Substitutions in a minibinder against a Ferroplasma ribosomal biogenesis protein

The target is a ribosomal biogenesis protein from Ferroplasma sp., or possibly one domain of it: MYSVRKEIDSIINIYLEKLVSIYTLLDIKYSNDPCLYFSRLKNAGLNEVDGRAAEMGSSLCAFRAYLDTYLRNEIEDYMPSTVHLIGPGLSLDFLLKAGSLKNLVKYPSGTLQILGAEKAFFNHMRKGTPPPKHGIIFNYPGLSALPPNKRGKVARTIANKMAITLKMDYFKTGGNIDSMISEIKNRMSDQV

The starting minibinder is: SKLFEAANLLDALADGKVDEDEFKRRMEEIVDGDHRLARMFLRAMGDLFLDDDQLQRLLARFQ

Structure prediction before any mutation:
Amino acid sequence: MYSVRKEIDSIINIYLEKLVSIYTLLDIKYSNDPCLYFSRLKNAGLNEVDGRAAEMGSSLCAFRAYLDTYLRNEIEDYMPSTVHLIGPGLSLDFLLKAGSLKNLVKYPSGTLQILGAEKAFFNHMRKGTPPPKHGIIFNYPGLSALPPNKRGKVARTIANKMAITLKMDYFKTGGNIDSMISEIKNRMSDQV
Amino acid sequence: SKLFEAANLLDALADGKVDEDEFKRRMEEIVDGDHRLARMFLRAMGDLFLDDDQLQRLLARFQ
């Protein structure tokens, strides 16, 4: 089901693009949220085929939400050391971005630190937009509340510990995850 | 990708696994001698790994 969750955003977006093309005259506003579009199309009070088309879109969105909950519950068994370190939500985000635990365990800590910021880095380099400051690791609890000059150092510490816990999960070993959490917390409290 | 290679080289420099001379040599390999691209990587993500003094020294070496 991880591979299905990885592709479902693209499936929803392709379907959205087709429906937006069909129903252009309704001028449905959706703030770049496909699931809002499907809900508003449903409520437009059109004929049965249009209503069924909207319901299919809403069903895809509901299944995506179900998979997010299901996979967050499953990932603790799959990656127990990494889930202990960074939580199930962030662990799932890293796994989906890498495609597999086999791929993810090969990533050096520098890659882990910036993973998910690739598009923003490319936009900065090509268009001169402001540089991204963080990858998906920025969602670690409390990291965004730190002064900007500390975020990089703490994110590197998290990424270094994560590189270790990913190996523990891949090789089915264990270790002292609480000591790693304490080190991260100590770095976060240093002159916050 | 060259982005991740540059990020991992910056991480190695910050950990003391490479010195600034080796960093320059390996960054030149990553960017195929394109010093403008090297400076773009340093400006985009250098402050995530390095203090300001070291970052400015390295930027000066890729003019």

All structures and effects on binding described here are computed estimates that have not been tested by experiment.

Would N8->I hurt how the starting binder, our first parent sequence, sticks to the target? Prediction: Yes, it should hurt badly. N8, in the binder's first helix, lies against target P108 and G110 and hydrogen-bonds to the backbone of G110 and to both backbone and side chain of T111. Isoleucine's side chain cannot make these bonds, which probably explains why the mutant finds no reliable binding position.

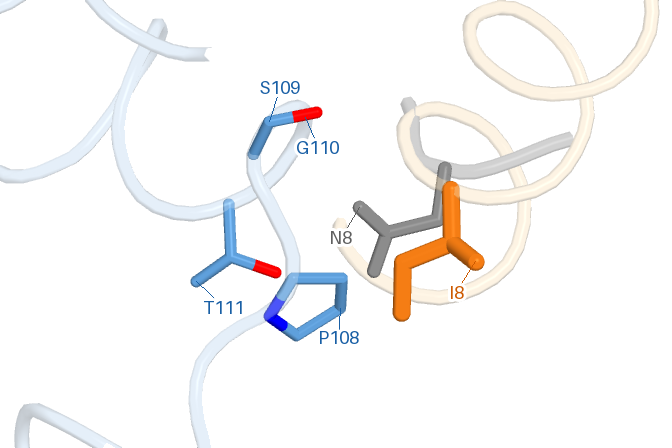
N8->I near target P108, S109, G110 and T111, with the old side chain gray, the new one orange and target residues blue. Only one of the repeated predictions is pictured each time, with dashes for its possible hydrogen bonds; the discussion ignores those that don't recur across predictions.

Is F41->L expected to increase the binder's affinity? Prediction: No, essentially no change is expected. F41, in the third helix, rests against target M125, while the smaller leucine keeps no consistent contact. That contact seems to contribute little, and the parent sequence stays.

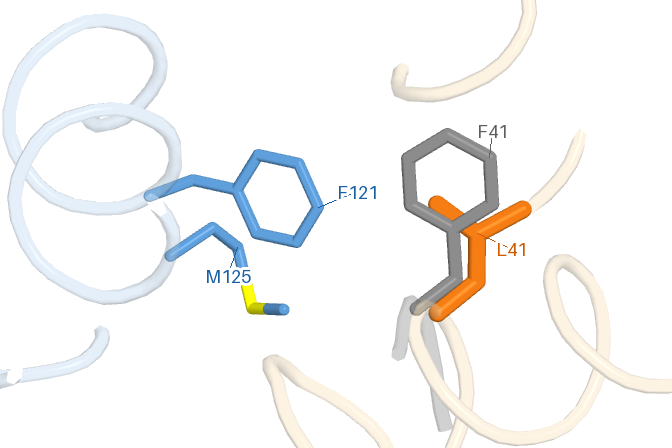
F41->L near target F121 and M125.

Would the L3->M mutant be preferred over the parent sequence? Prediction: No, the two should bind about equally. Both hydrophobic side chains reach from the first helix to target I114, E118 and F121, so the position appears to tolerate some change of shape. L3 is kept.

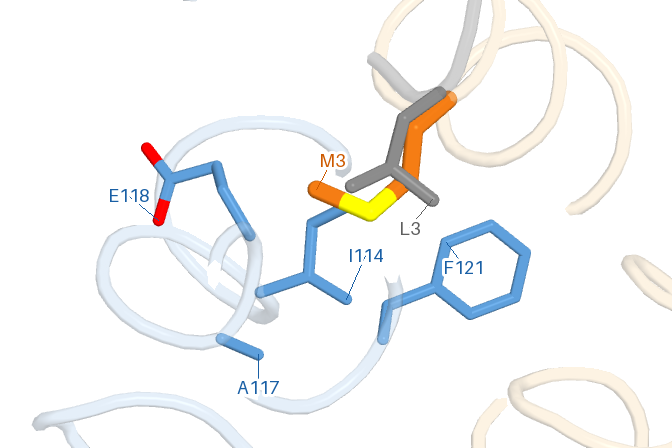
L3->M near target I114, A117, E118 and F121.

What are F4->Y, A7->V and L48->Y together likely to do to binding? Prediction: Likely diminish it. In the parent sequence, F4 meets target T111, I114 and E118, A7 meets I114, and L48, in a binder loop, only grazes the target. Each substitution adds bulk, and the mutant cannot be placed with confidence. Crowding is plausible, but no single substitution can be blamed.

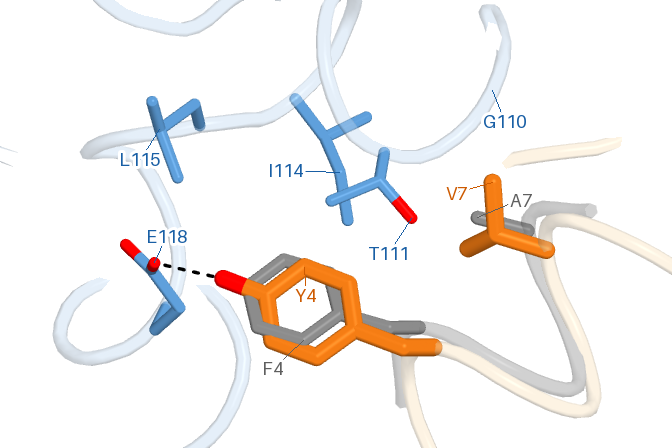
F4->Y and A7->V near target G110, T111, I114, L115 and E118.

Would L3->M with A7->E hurt binding? Prediction: Yes, it is expected to hurt severely. No dependable complex emerges. Since L3->M alone was neutral, A7->E is the likely cause: it puts a larger, charged side chain where a methyl group sat against the hydrophobic target residue I114.

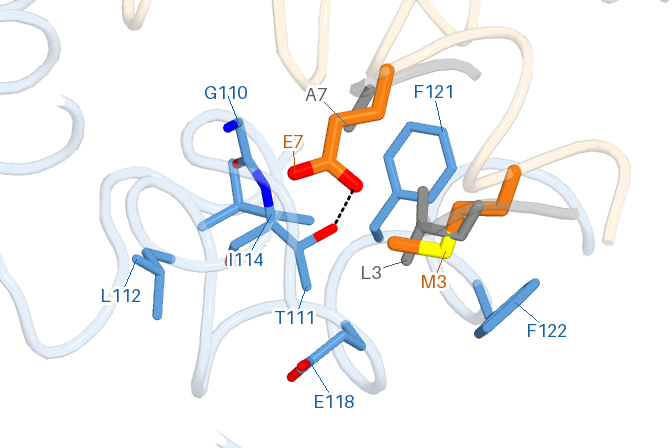
L3->M and A7->E near target G110, T111, L112, I114, E118, F121 and F122.

Is D11->N expected to raise affinity? Prediction: No, it should stay about the same. D11, in the first helix, hydrogen-bonds to target S109, touches G110 and forms a salt bridge with R156. Asparagine keeps these partners, with a neutral hydrogen bond replacing the salt bridge. The charge seems dispensable, and the substitution is not adopted.

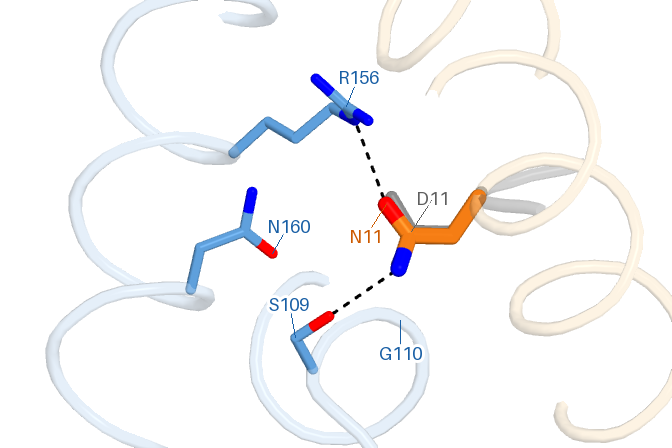
D11->N near target S109, G110, R156 and N160.

Would the D11->S mutant be preferred for engaging the target? Prediction: Yes, it should bind better, and it becomes the parent sequence. Serine keeps only the hydrogen bond to target S109. Elsewhere, binder L3 gains target F122, L48 settles against F121, A44 shifts from F121 to M125, and F49 leaves R156. The shorter side chain may let the binder seat differently, though its own contacts do not explain the gain.

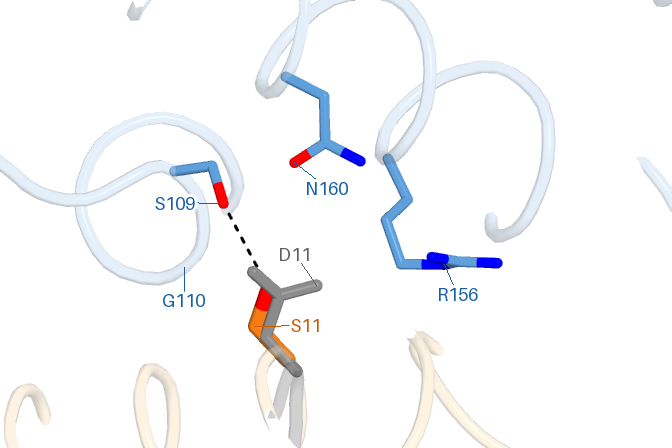
D11->S near target S109, G110, R156 and N160.

What are F49->L and D51->A likely to do to binding? Prediction: Likely weaken it. In the binder's loop, F49 lies against target Q113 and I114, and D51 forms a salt bridge with K153. The mutant gives up both the ring and the charge, and its position on the target becomes uncertain. Their separate effects are unresolved.

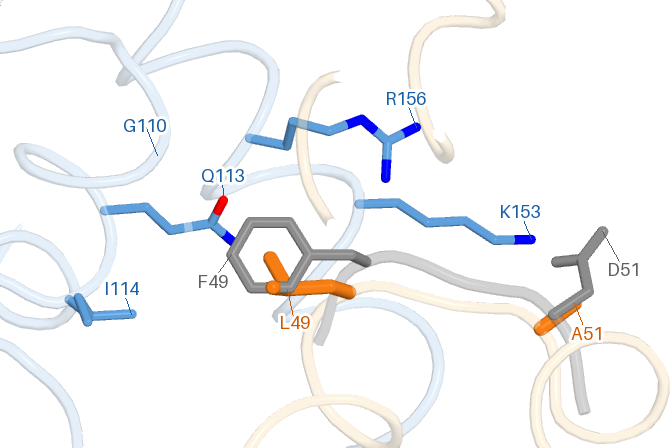
F49->L and D51->A near target G110, Q113, I114, K153 and R156.

Would A14->W hurt how the binder sticks? Prediction: Yes, it should hurt. Alanine and tryptophan at this first-helix position both touch target R156, so the contacts offer no clear reason. The large ring finds no new partner and may simply fit less well.

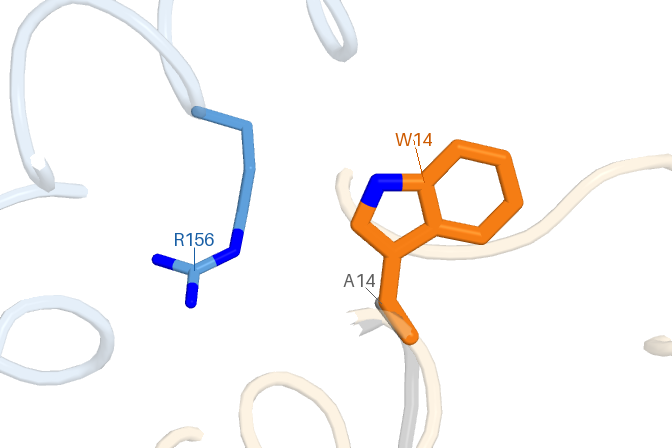
A14->W near target R156.

Are S11->N and F49->Y together expected to increase affinity? Prediction: No, a decrease is expected. N11 keeps the bond to target S109 and adds contacts with G110 and R156. Y49 keeps Q113, trades I114 for R156 and hydrogen-bonds to the G110 backbone, while binder L3 loses target F122. Extra hydrogen bonds thus guarantee nothing. Asparagine earlier only matched the aspartate that serine surpassed, so losing S11 could explain the decline, although Y49 may contribute.

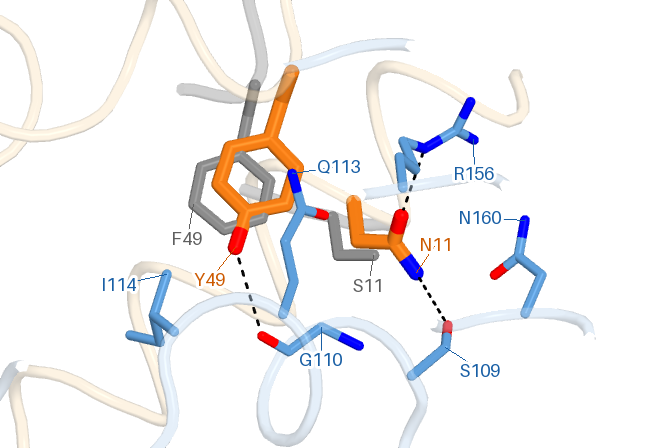
S11->N and F49->Y near target S109, G110, Q113, I114, R156 and N160.

Would the L48->I mutant be preferred over the parent sequence? Prediction: No, neither should bind noticeably better. L48 now touches target F121 and H134, and its backbone hydrogen-bonds to Q113. Isoleucine retains only F121, and binder A44 loses target M125. These losses seem to cost little, and the parent sequence stands.

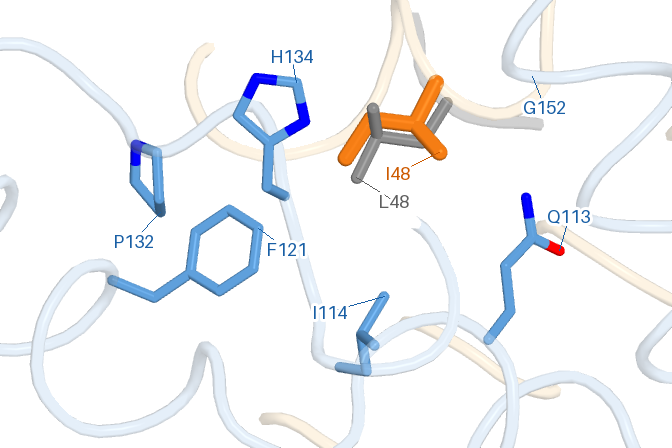
L48->I near target Q113, I114, F121, P132, H134 and G152.

What is D51->P likely to do to binding? Prediction: Likely next to nothing. Proline gives up the salt bridge to target K153 and makes no lasting contact of its own. That bridge therefore appears optional, which points tentatively to F49->L in the earlier paired substitution. D51 stays.

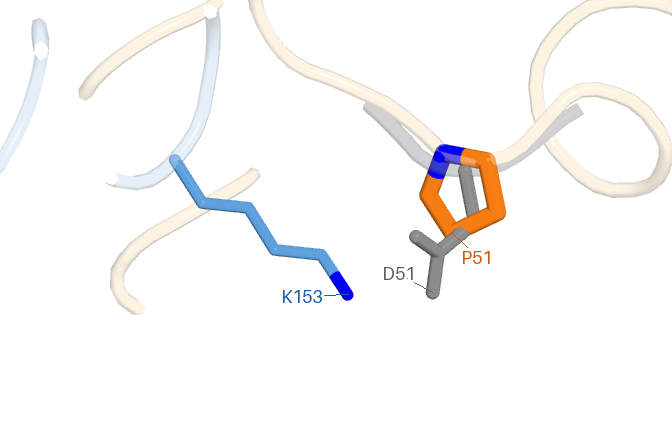
D51->P near target K153.

Would N8->L, M40->D and R43->Y together hurt binding? Prediction: Yes, they should hurt greatly, and no convincing bound arrangement is found. Leucine removes the hydrogen bonds from N8 to target G110 and T111. In the third helix, aspartate puts a charge where M40 met target M125, and tyrosine replaces an arginine that only brushed H124. Given the N8->I result, losing N8 may suffice, but the others are untested alone.

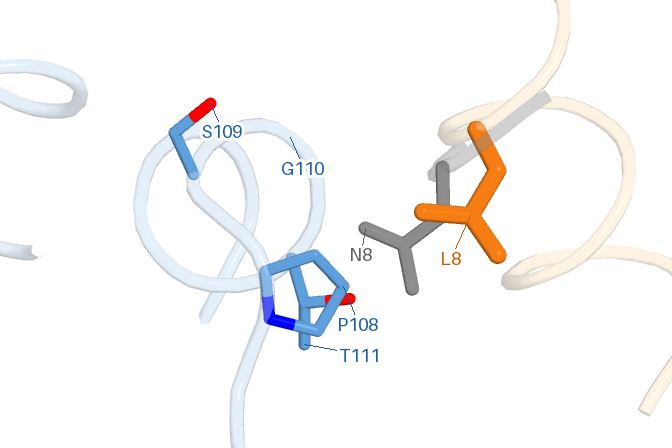
N8->L near target P108, S109, G110 and T111.

Is L48->G expected to increase affinity? Prediction: Yes, an increase is expected, and this mutant becomes the parent sequence. Glycine loses the side-chain contacts with target F121 and H134 but keeps the backbone bond to Q113. Binder A44 returns from target M125 to F121, F49 gains G110, and L3 loses F122. Glycine may let the loop approach in a way that neither leucine nor isoleucine allows.

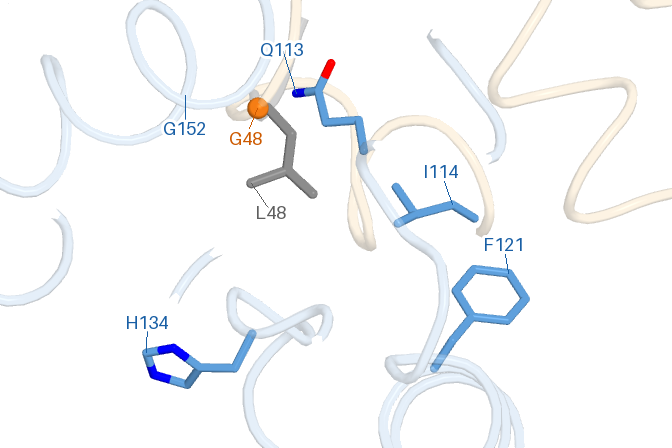
L48->G near target Q113, I114, F121, H134 and G152.

Would a mutant with L3->I, A44->V and M45->F be preferred? Prediction: Yes, it should bind better, so all three are carried forward. M45, in the third helix, only skimmed target I114, whereas F45 lies against I114, A117 and F121. V44 stays on F121, and I3 keeps E118 and F121 but loses I114. Binder L37 also gains F121, and M40 gains F121 and H124, while N8 loses its bond to G110 and A14 leaves R156. Fuller hydrophobic coverage around target F121 is a plausible reason, though the credit cannot be divided.

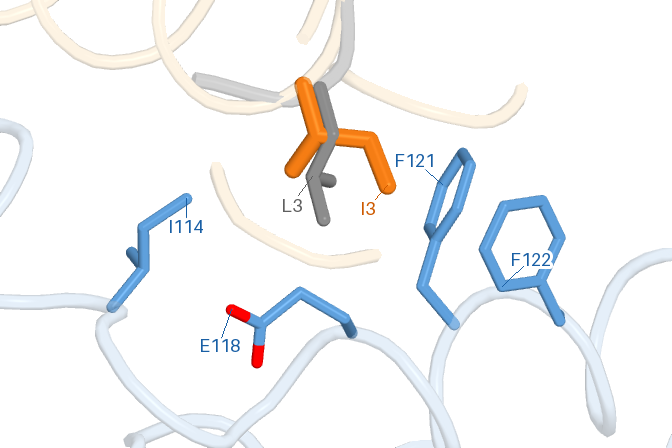
L3->I near target I114, E118, F121 and F122.

What are L37->T and F49->D likely to do to binding? Prediction: Likely enhance it, and both enter the parent sequence. T37, in the third helix, keeps target M125 but loses F121. Where F49 touched target G110, Q113 and I114, D49 hydrogen-bonds to Q113, lies against G152 and R156, and forms a salt bridge with R156. Binder I3, N8 and A14 recover their lost contacts, while S11 and G48 lose their bonds to S109 and Q113. An acid suits this basic patch, but neither substitution is tested alone.

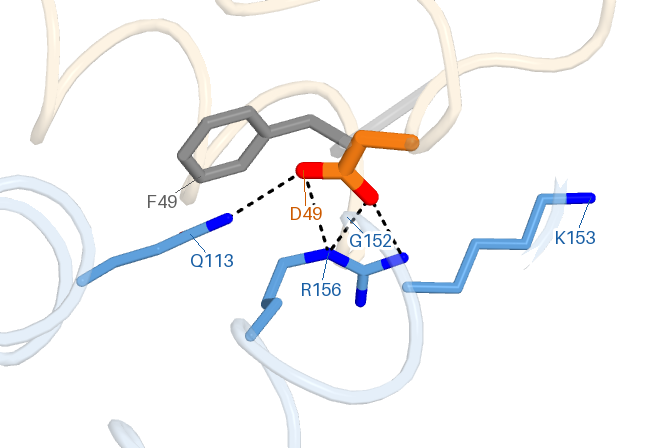
F49->D near target Q113, G152, K153 and R156, with the old binder laid onto the new pose.

Would A7->R with D15->S hurt binding? Prediction: Yes, a steep loss is expected, with no trustworthy placement on the target. Arginine brings bulk and charge to the spot where A7 meets target I114. Serine removes the salt bridge to R156 made by D15, in the first helix, and probably its hydrogen bond to N160. Either change could be responsible.

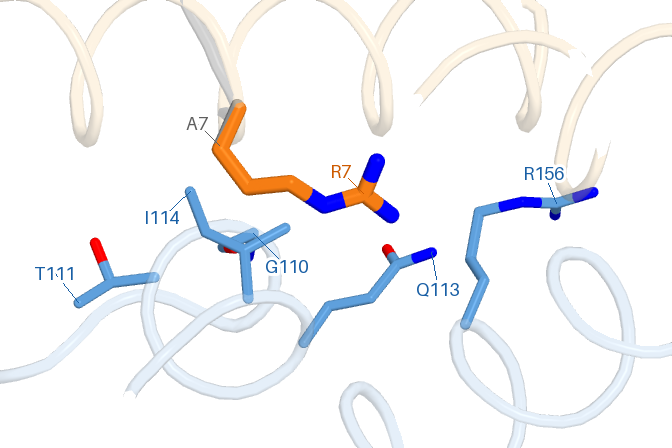
A7->R near target G110, T111, Q113, I114 and R156, with the mutant laid onto the earlier design's pose.

Is D49->K expected to increase affinity? Prediction: No, a large decrease is expected. Lysine still hydrogen-bonds to target Q113 but loses G152 and the salt bridge to R156. Binder D15 also loses target N160, and D51 loses K153. Repulsion from K153 and R156 is the likely reason, so D49 is retained.

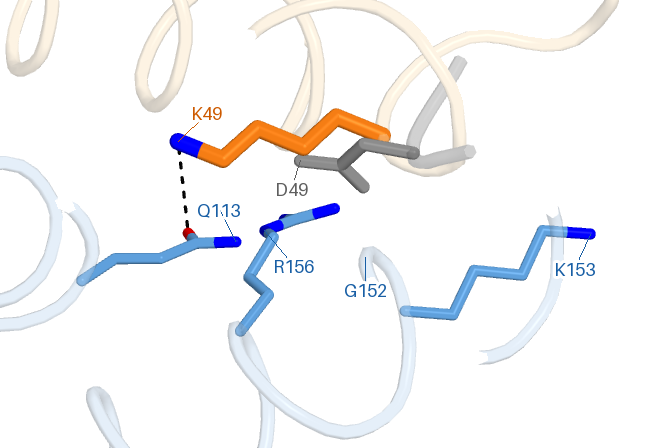
D49->K near target Q113, G152, K153 and R156.

The best design overall carries L3->I, D11->S, L37->T, A44->V, M45->F, L48->G and F49->D. Its interface is modeled with confidence, and it is predicted to bind far better than the starting binder: SKIFEAANLLSALADGKVDEDEFKRRMEEIVDGDHRTARMFLRVFGDGDLDDDQLQRLLARFQ

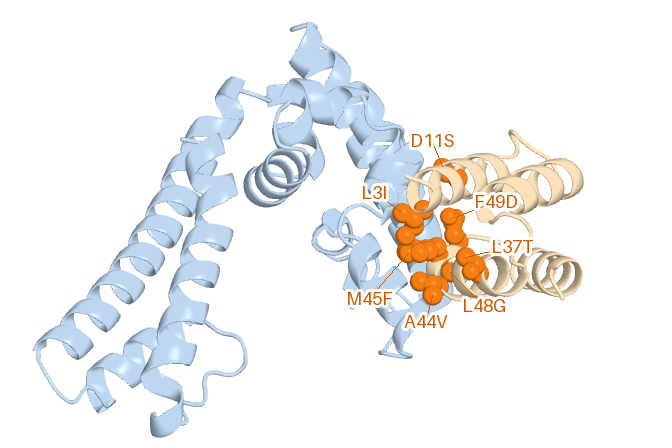
The whole final complex, with the target pale blue, the binder pale orange and side chains that differ from the start as orange spheres.

The predictions favor an asparagine at binder position 8, hydrogen-bonded to target G110 and T111, beside hydrophobic coverage of target I114, F121 and M125. Binder I3, F4 and A7 supply that coverage from the first helix, and M40, F41, V44 and F45 from the third. They also favor acids facing target R156, at position 49 and probably 15, whereas the acid at 51 seems optional.

Small residues are preferred at the remaining sensitive positions: serine at 11, alanine at 14 and glycine at 48, whose backbone bonds to that of target G152 and K153 in the final model. The predictions argue against a hydrophobic replacement for N8, tryptophan at 14 and a positive charge at 49, and probably against bulk or charge at 7, although that position was only changed alongside others.